# Designing a minibinder for a DUF6292 family protein from Pseudonocardiaceae

Target sequence: MRPDSSHAEARALRVYVEAVAAAVGVESTAAWQEYGPPSSAYVALADLMPDDRLLMLQWNNEDGWALAVEPAGVEPPVILAAWPERVFLTPADLAAEVRRALTPRVTVAVPVSAGEKPRAG

Starting binder: MSEEEFRKKLTALAFRIYAGLFLSGGDPEEIKIIIDDDGVFRVYDGGEVEEVPIEELREFLEEVADDDDEVLARKFREFVERVRRR

Modelled complex:
Amino acid sequence: MRPDSSHAEARALRVYVEAVAAAVGVESTAAWQEYGPPSSAYVALADLMPDDRLLMLQWNNEDGWALAVEPAGVEPPVILAAWPERVFLTPADLAAEVRRALTPRVTVAVPVSAGEKPRAG
Amino acid sequence: MSEEEFRKKLTALAFRIYAGLFLSGGDPEEIKIIIDDDGVFRVYDGGEVEEVPIEELREFLEEVADDDDEVLARKFREFVERVRRR
């Protein structure tokens, strides 16, 4: 027996996940959600790791969102970033967090001990 | 209702508020909704954070149980204004 609100909740999850797909720059066909127990979602990203491994976002209503590299087989996915205390993030905020997680950090070379390569300027 | 079921209802509420604002042509980024594992429901509106007592949130969930998403989102905005005035 289903409560009357389950259809509204399933629709809202779909609207939200489709908005996430749009915010991260992919079509809605790259996104999947399942209303349940448990509820979950998946978004395939257009971005690739430098070694061409596929990136994805995954969500469930216990763990929140995580940015991950799709596993090649039965291995668990490699988590690049996770936001577990924020089970809900607006699509714009999630997209900003994804962009931040994928932006390379500039590392200032530390001048120093023997064996360090010099940095050309 | 168990705490686990209540938390899942809060997550669903956040989705429904988002959908209601989006479908009505509003700006759902205007009201940010944060649901933490410690059971605190925080609403950000215009740079201020309002902490919503759990008891009032339970009452709100009952009030909007049969509403569509657009009506629910409007009632949520009115609810936040009530909390802010306290």

The complexes described here are models, and every binding outcome is predicted from them rather than measured.

## The binder's first strand and first helix

Trial 1. The binder's Lys32, in the first strand, forms a salt bridge with target Asp93. Is Lys32 to Met expected to increase affinity?

Prediction: No; a decrease is expected, and the model finds no reliable binding arrangement. Methionine is similar in length but uncharged, so the lost salt bridge is the likely cause.

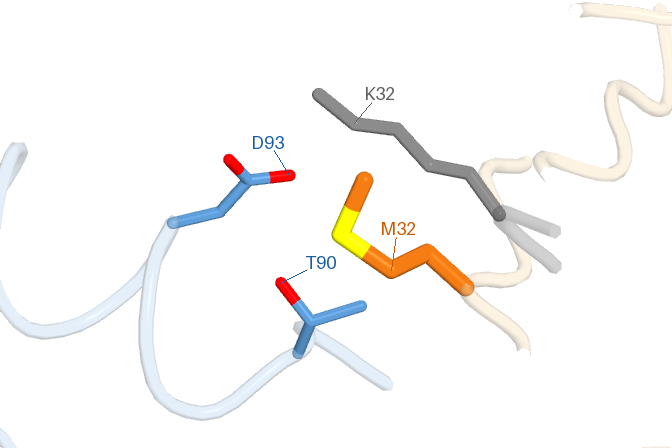
Lys32 to Met near target Thr90 and Asp93, with the old side chain gray, the new one orange and target residues blue. Only one of the repeated predictions is pictured each time, with dashes for its possible hydrogen bonds; some don't hold up in repeat predictions, and the text doesn't count them.

Trial 2. The binder's Lys9, in the first helix, grazes target Ser5 and Glu9. Is Lys9 to Ser likely to hurt the interaction?

Prediction: Yes, it likely hurts, and the binder's placement becomes uncertain. Serine may forfeit an attraction to target Glu9, and it also supports helices less well.

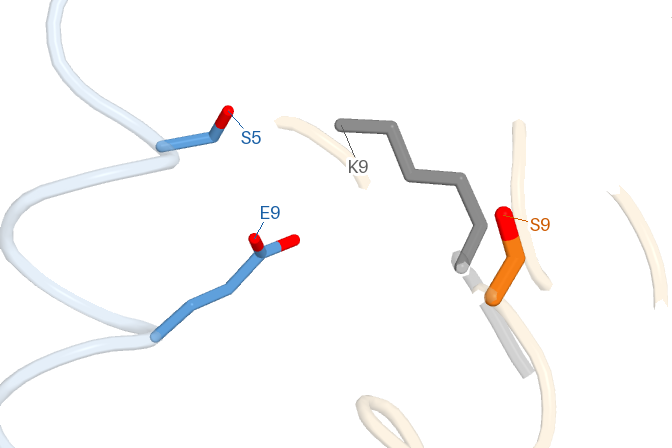
Lys9 to Ser, with target Ser5 and Glu9.

Trial 3. Neither binder Ile34, in the first strand, nor Arg74, in the third helix, keeps in contact with the target. How do Ile34 to Thr and Arg74 to Glu together affect complex formation?

Prediction: It is favoured, and this variant becomes the current lead. Neither new residue makes a lasting contact, so the effect seems indirect, and neither can be credited alone. Binder Lys8 gains a salt bridge with target Glu62, and binder Lys9 a hydrogen bond to target Ser5. Binder Tyr18 and Glu29 lose touch with target Phe88 and Thr90, respectively.

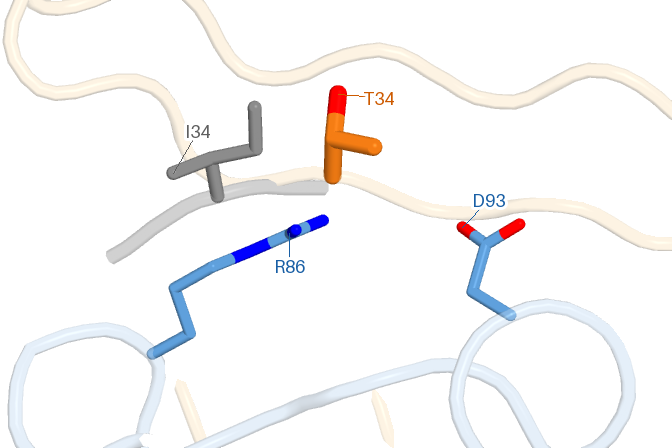
Ile34 to Thr, with target Arg86 and Asp93.

Trial 4. The binder's Ala19, in the first helix, rests against target Ala12 and Val15. Up, down or flat: where does Ala19 to His take binding?

Prediction: Down. Histidine keeps the contact with target Val15 but loses Ala12. Its polar ring is probably too bulky where two helices meet closely.

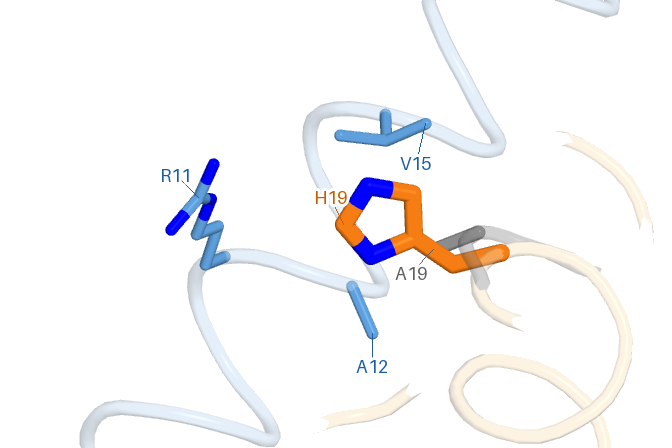
Ala19 to His, with target Arg11, Ala12 and Val15.

## The loop leading into the first strand

Trial 5. The binder's loop residue Glu29 brushes target Ala92, while its strand residue Ile33 lies against target Phe88 and Thr90. Are Glu29 to Lys and Ile33 to Val together expected to increase affinity?

Prediction: No; a large decrease is expected, with no dependable model of the complex. One substitution reverses a charge and the other shortens a hydrophobic side chain, and this trial cannot separate their effects.

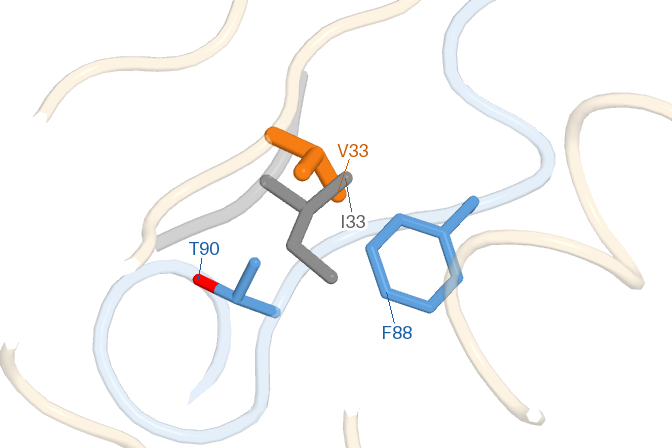
Ile33 to Val, overlaid on the earlier complex with target Phe88 and Thr90.

Trial 6. Would Glu29 to Arg alone, at that light contact with target Ala92, be likely to hurt the interaction?

Prediction: Yes, badly, and again the binder has no convincing placement. So slight a contact does not explain the loss; glutamate may instead support the loop's shape or the binder's charge balance.

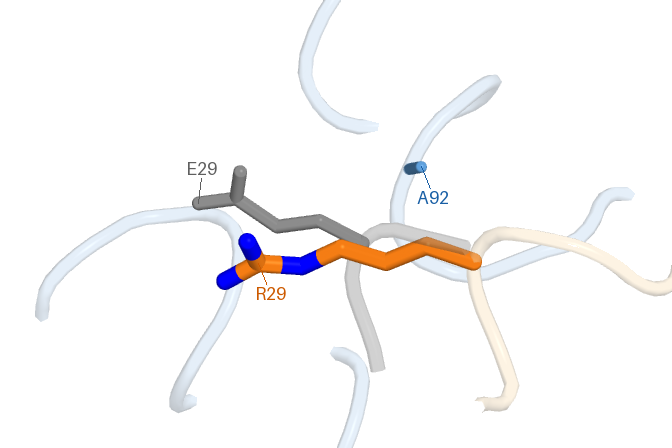
Glu29 to Arg, with target Ala92.

Trial 7. The binder's Ile31, in the same loop, just reaches target Thr90. What does Ile31 to Trp do to complex formation?

Prediction: It is disfavoured. Tryptophan still only skims target Thr90, and binder Lys8 loses its salt bridge with target Glu62. The large ring seems to add bulk without useful contact.

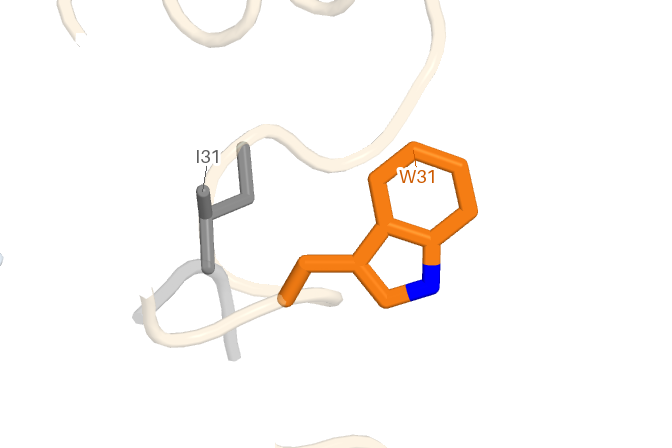
Ile31 to Trp, with the earlier binder overlaid on the new complex.

## The helical face and its surroundings

Trial 8. The binder's Glu50, in the third strand, has no persistent contact with the target. Does Glu50 to Leu send binding up, down or leave it flat?

Prediction: Up, by a lot, and this variant becomes the current lead. Leu50 also stays clear of the target, so it may act by steadying the binder's fold. Binder Tyr18 regains target Phe88, and binder Glu70 forms a salt bridge with target Arg11. Binder Lys8 and Phe15 lose their contacts with target Glu62 and Ala12, respectively.

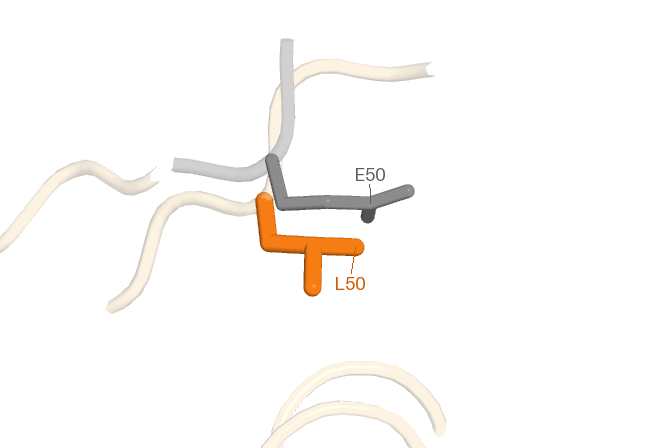
Close-up of Glu50 to Leu.

Trial 9. The binder's Tyr18, in the first helix, nestles against target Ala19, Phe88 and Pro91. Is Tyr18 to Leu expected to increase affinity?

Prediction: No; a large decrease is expected, and no reliable arrangement emerges. Leucine probably cannot span this patch as a broad aromatic ring does.

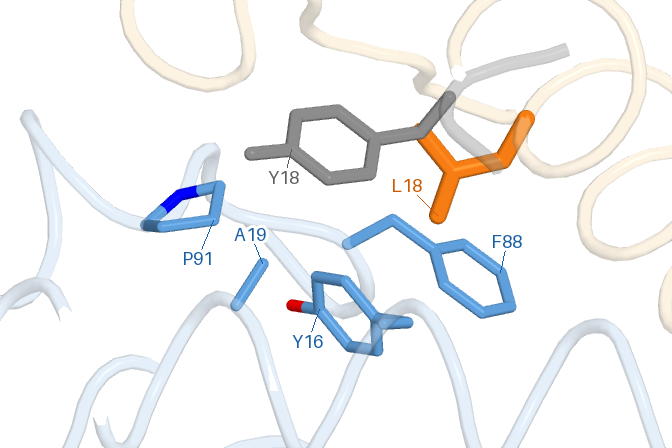
Tyr18 to Leu, with target Tyr16, Ala19, Phe88 and Pro91.

Trial 10. The binder's Asp69, in the third helix, lightly touches target Ala8, Arg11 and Ala12. Is Asp69 to Ile likely to hurt the interaction?

Prediction: Yes, severely, leaving the binder's position in doubt. An acid may suit the neighbourhood of target Arg11 even without a salt bridge, and isoleucine offers no such attraction.

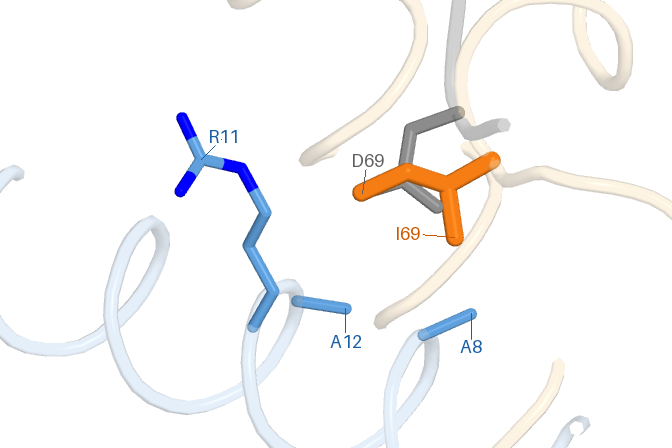
Asp69 to Ile, with target Ala8, Arg11 and Ala12.

Trial 11. In the binder's first helix, Thr11 grazes target Val87, and Tyr18 contacts target Ala19, Phe88 and Pro91. How does complex formation respond to Thr11 to Leu combined with Tyr18 to Leu?

Prediction: It is strongly disfavoured. The binder shifts, with Leu11 meeting target Glu62 and Leu18 keeping only target Phe88. Binder Phe15 leaves target Tyr16 and picks up Glu9, Tyr35 and Ser39. Leu18 alone also fares very poorly, so it may be enough to explain the result.

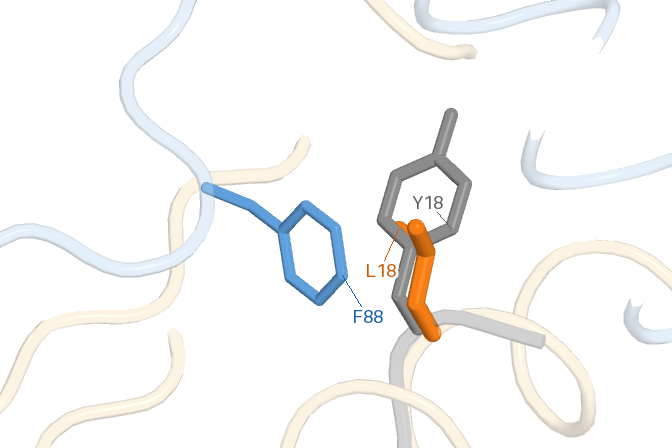
Tyr18 to Leu with target Phe88, the earlier binder overlaid on the new complex.

## The loops and the hydrophobic patch

Trial 12. The binder's Glu29 still only brushes target Ala92. Is binding up, down or flat with Glu29 to Ile?

Prediction: Sharply down, with no trustworthy placement. A neutral replacement fares as poorly as a positive one, which points to the loss of glutamate itself, though the contacts do not show why.

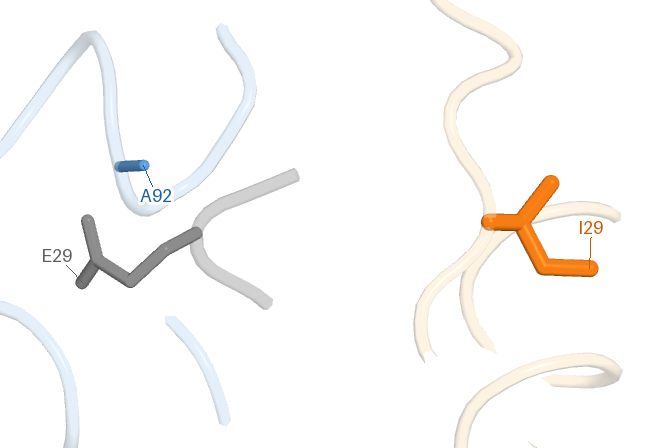
Glu29 to Ile, overlaid on the earlier complex with target Ala92.

Trial 13. The binder's Ile35, just past the first strand, leans on target Phe88. Is Ile35 to Glu expected to increase affinity?

Prediction: No; a large decrease is expected. Glu35 makes no lasting contact, the binder shifts, and its Glu70 loses the salt bridge with target Arg11. A charged group is probably a poor substitute for hydrocarbon beside this aromatic ring.

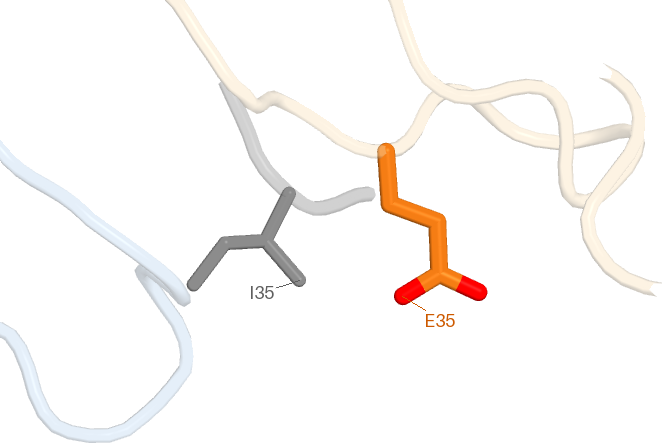
Ile35 to Glu, with the earlier binder overlaid on the new complex.

Trial 14. The binder's Asp68, in the loop before the third helix, is in faint contact with target Arg11. Is Asp68 to Tyr likely to hurt the interaction?

Prediction: Yes, greatly. Tyr68 finds no stable partner, and the binder moves, its Tyr18 trading target Ala19 for Ala12. As at position 69, removing an acid near target Arg11 may be the cause.

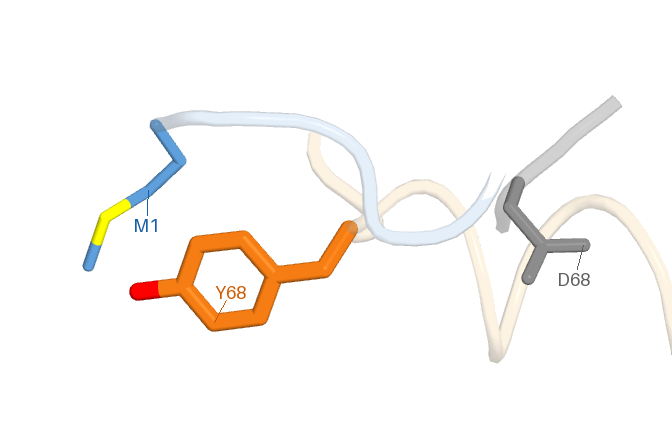
Asp68 to Tyr with target Met1, the earlier binder overlaid on the new complex.

Trial 15. The binder's Phe15, in the first helix, sits among target Leu13, Tyr16, Trp59 and Phe88. What is the effect of Phe15 to Asp on complex formation?

Prediction: It is disfavoured. The binder docks differently, with Asp15 touching target Ala8 and forming a salt bridge with target Arg11. That pairing apparently cannot replace a ring held in a hydrophobic pocket.

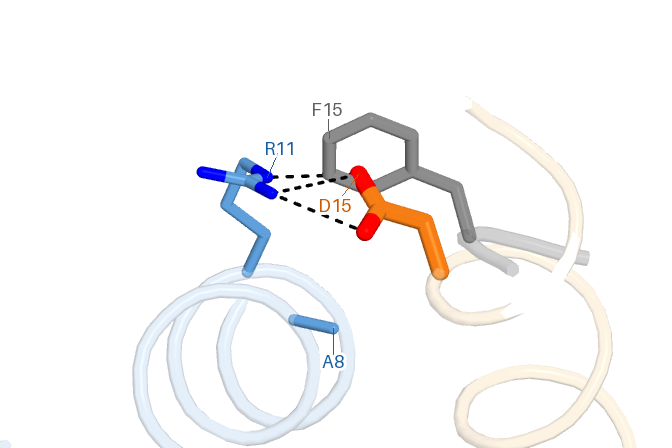
Phe15 to Asp with target Ala8 and Arg11, the earlier binder overlaid on the new complex.

Trial 16. The binder's Ile33 presses against target Phe88. Up, down or flat for binding with Ile33 to Val alone?

Prediction: Down. Valine still reaches target Phe88 but, one carbon smaller, may fit less snugly. Binder Glu4 and Asp37 also come near like charges, target Glu62 and Glu85. The drop is smaller than in trial 5, suggesting that Lys29 adds to the loss there.

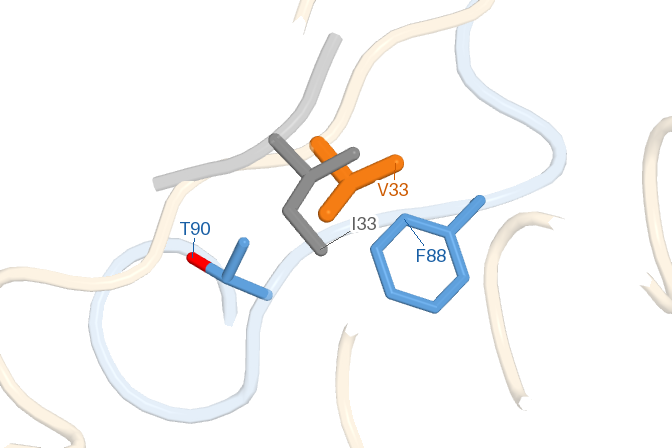
Ile33 to Val, with target Phe88 and Thr90.

Trial 17. The binder's Phe22, in the first helix, lies against target Val15. Is Phe22 to Val expected to increase affinity?

Prediction: Yes, an increase is expected, and this variant becomes the current lead. Valine keeps that contact, and its smaller size may let the binder settle differently. Binder Thr11 now rests on target Val87, binder Leu23 meets target Arg11, and binder Ile33 gains a backbone hydrogen bond to target Thr90. Binder Ala12 and Arg16 lose contact with target Glu9 and Ala12, respectively.

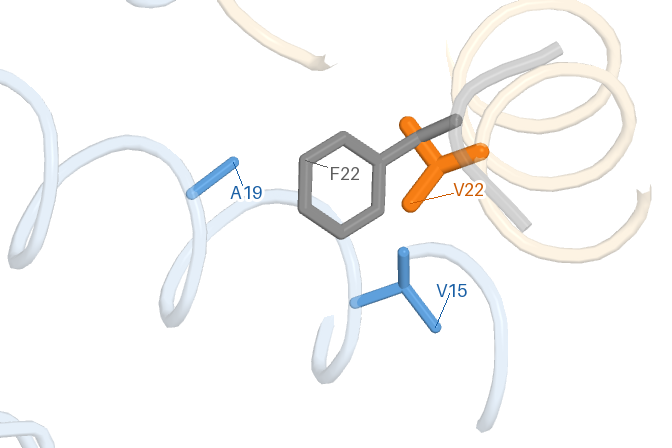
Phe22 to Val, with target Val15 and Ala19.

Trial 18. The binder's Ile35 now only skims target Phe88. Is Ile35 to Val likely to hurt the interaction?

Prediction: No, the interaction probably stays about the same, and the current lead is kept. Valine sits against target Phe88, so this position seems to tolerate a smaller side chain that remains hydrophobic.

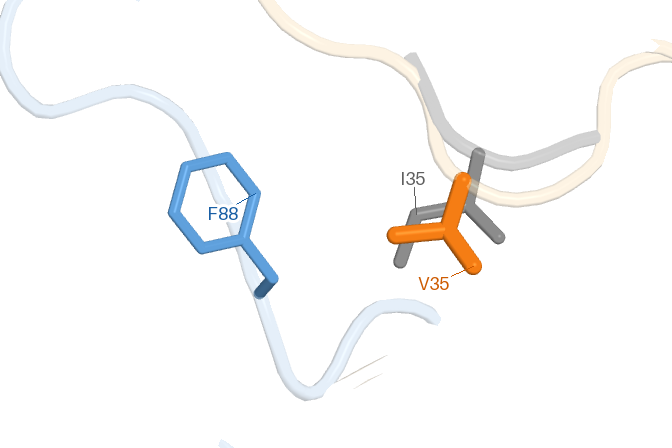
Ile35 to Val, with target Phe88.

## The interface as a whole

The best design comes from trial 17 and carries Ile34 to Thr, Arg74 to Glu, Glu50 to Leu and Phe22 to Val. It is predicted to bind far better than the starting design, and its interface is modelled with confidence.

Final binder: MSEEEFRKKLTALAFRIYAGLVLSGGDPEEIKITIDDDGVFRVYDGGEVLEVPIEELREFLEEVADDDDEVLAEKFREFVERVRRR

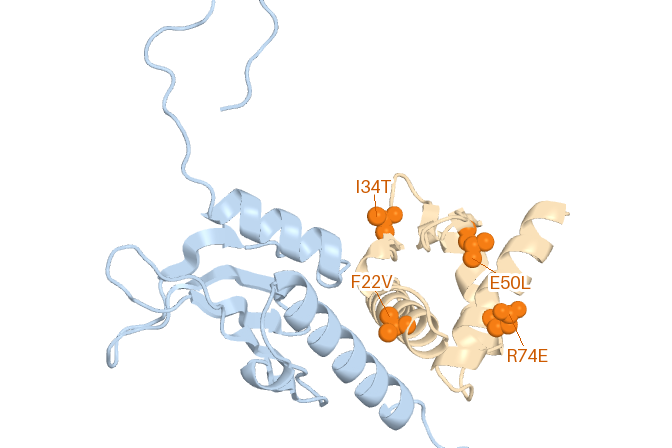
The final complex, with the target pale blue, the binder pale orange and the side chains that differ from the start as orange spheres.

The predictions favour a hydrophobic centre built around target Phe88. Aromatic binder residues carry it: Phe15 also meets target Tyr16 and Trp59, while Tyr18 reaches target Tyr16, Ala19 and Pro91. Isoleucine is preferred to valine at binder position 33, and either suits 35. Facing target Val15, the binder does better with compact side chains, alanine at 19 and valine at 22.

Around this centre, the models favour binder Lys32 paired with target Asp93, and acids at binder positions 68 to 70 near target Arg11. Binder Lys9, Glu29 and Leu50 also appear worth keeping despite little or no direct contact. The changes to avoid are acids at 15 or 35, leucine at 18, bulky rings at 19 or 31, and removal of the charges at 9, 29, 32, 68 or 69.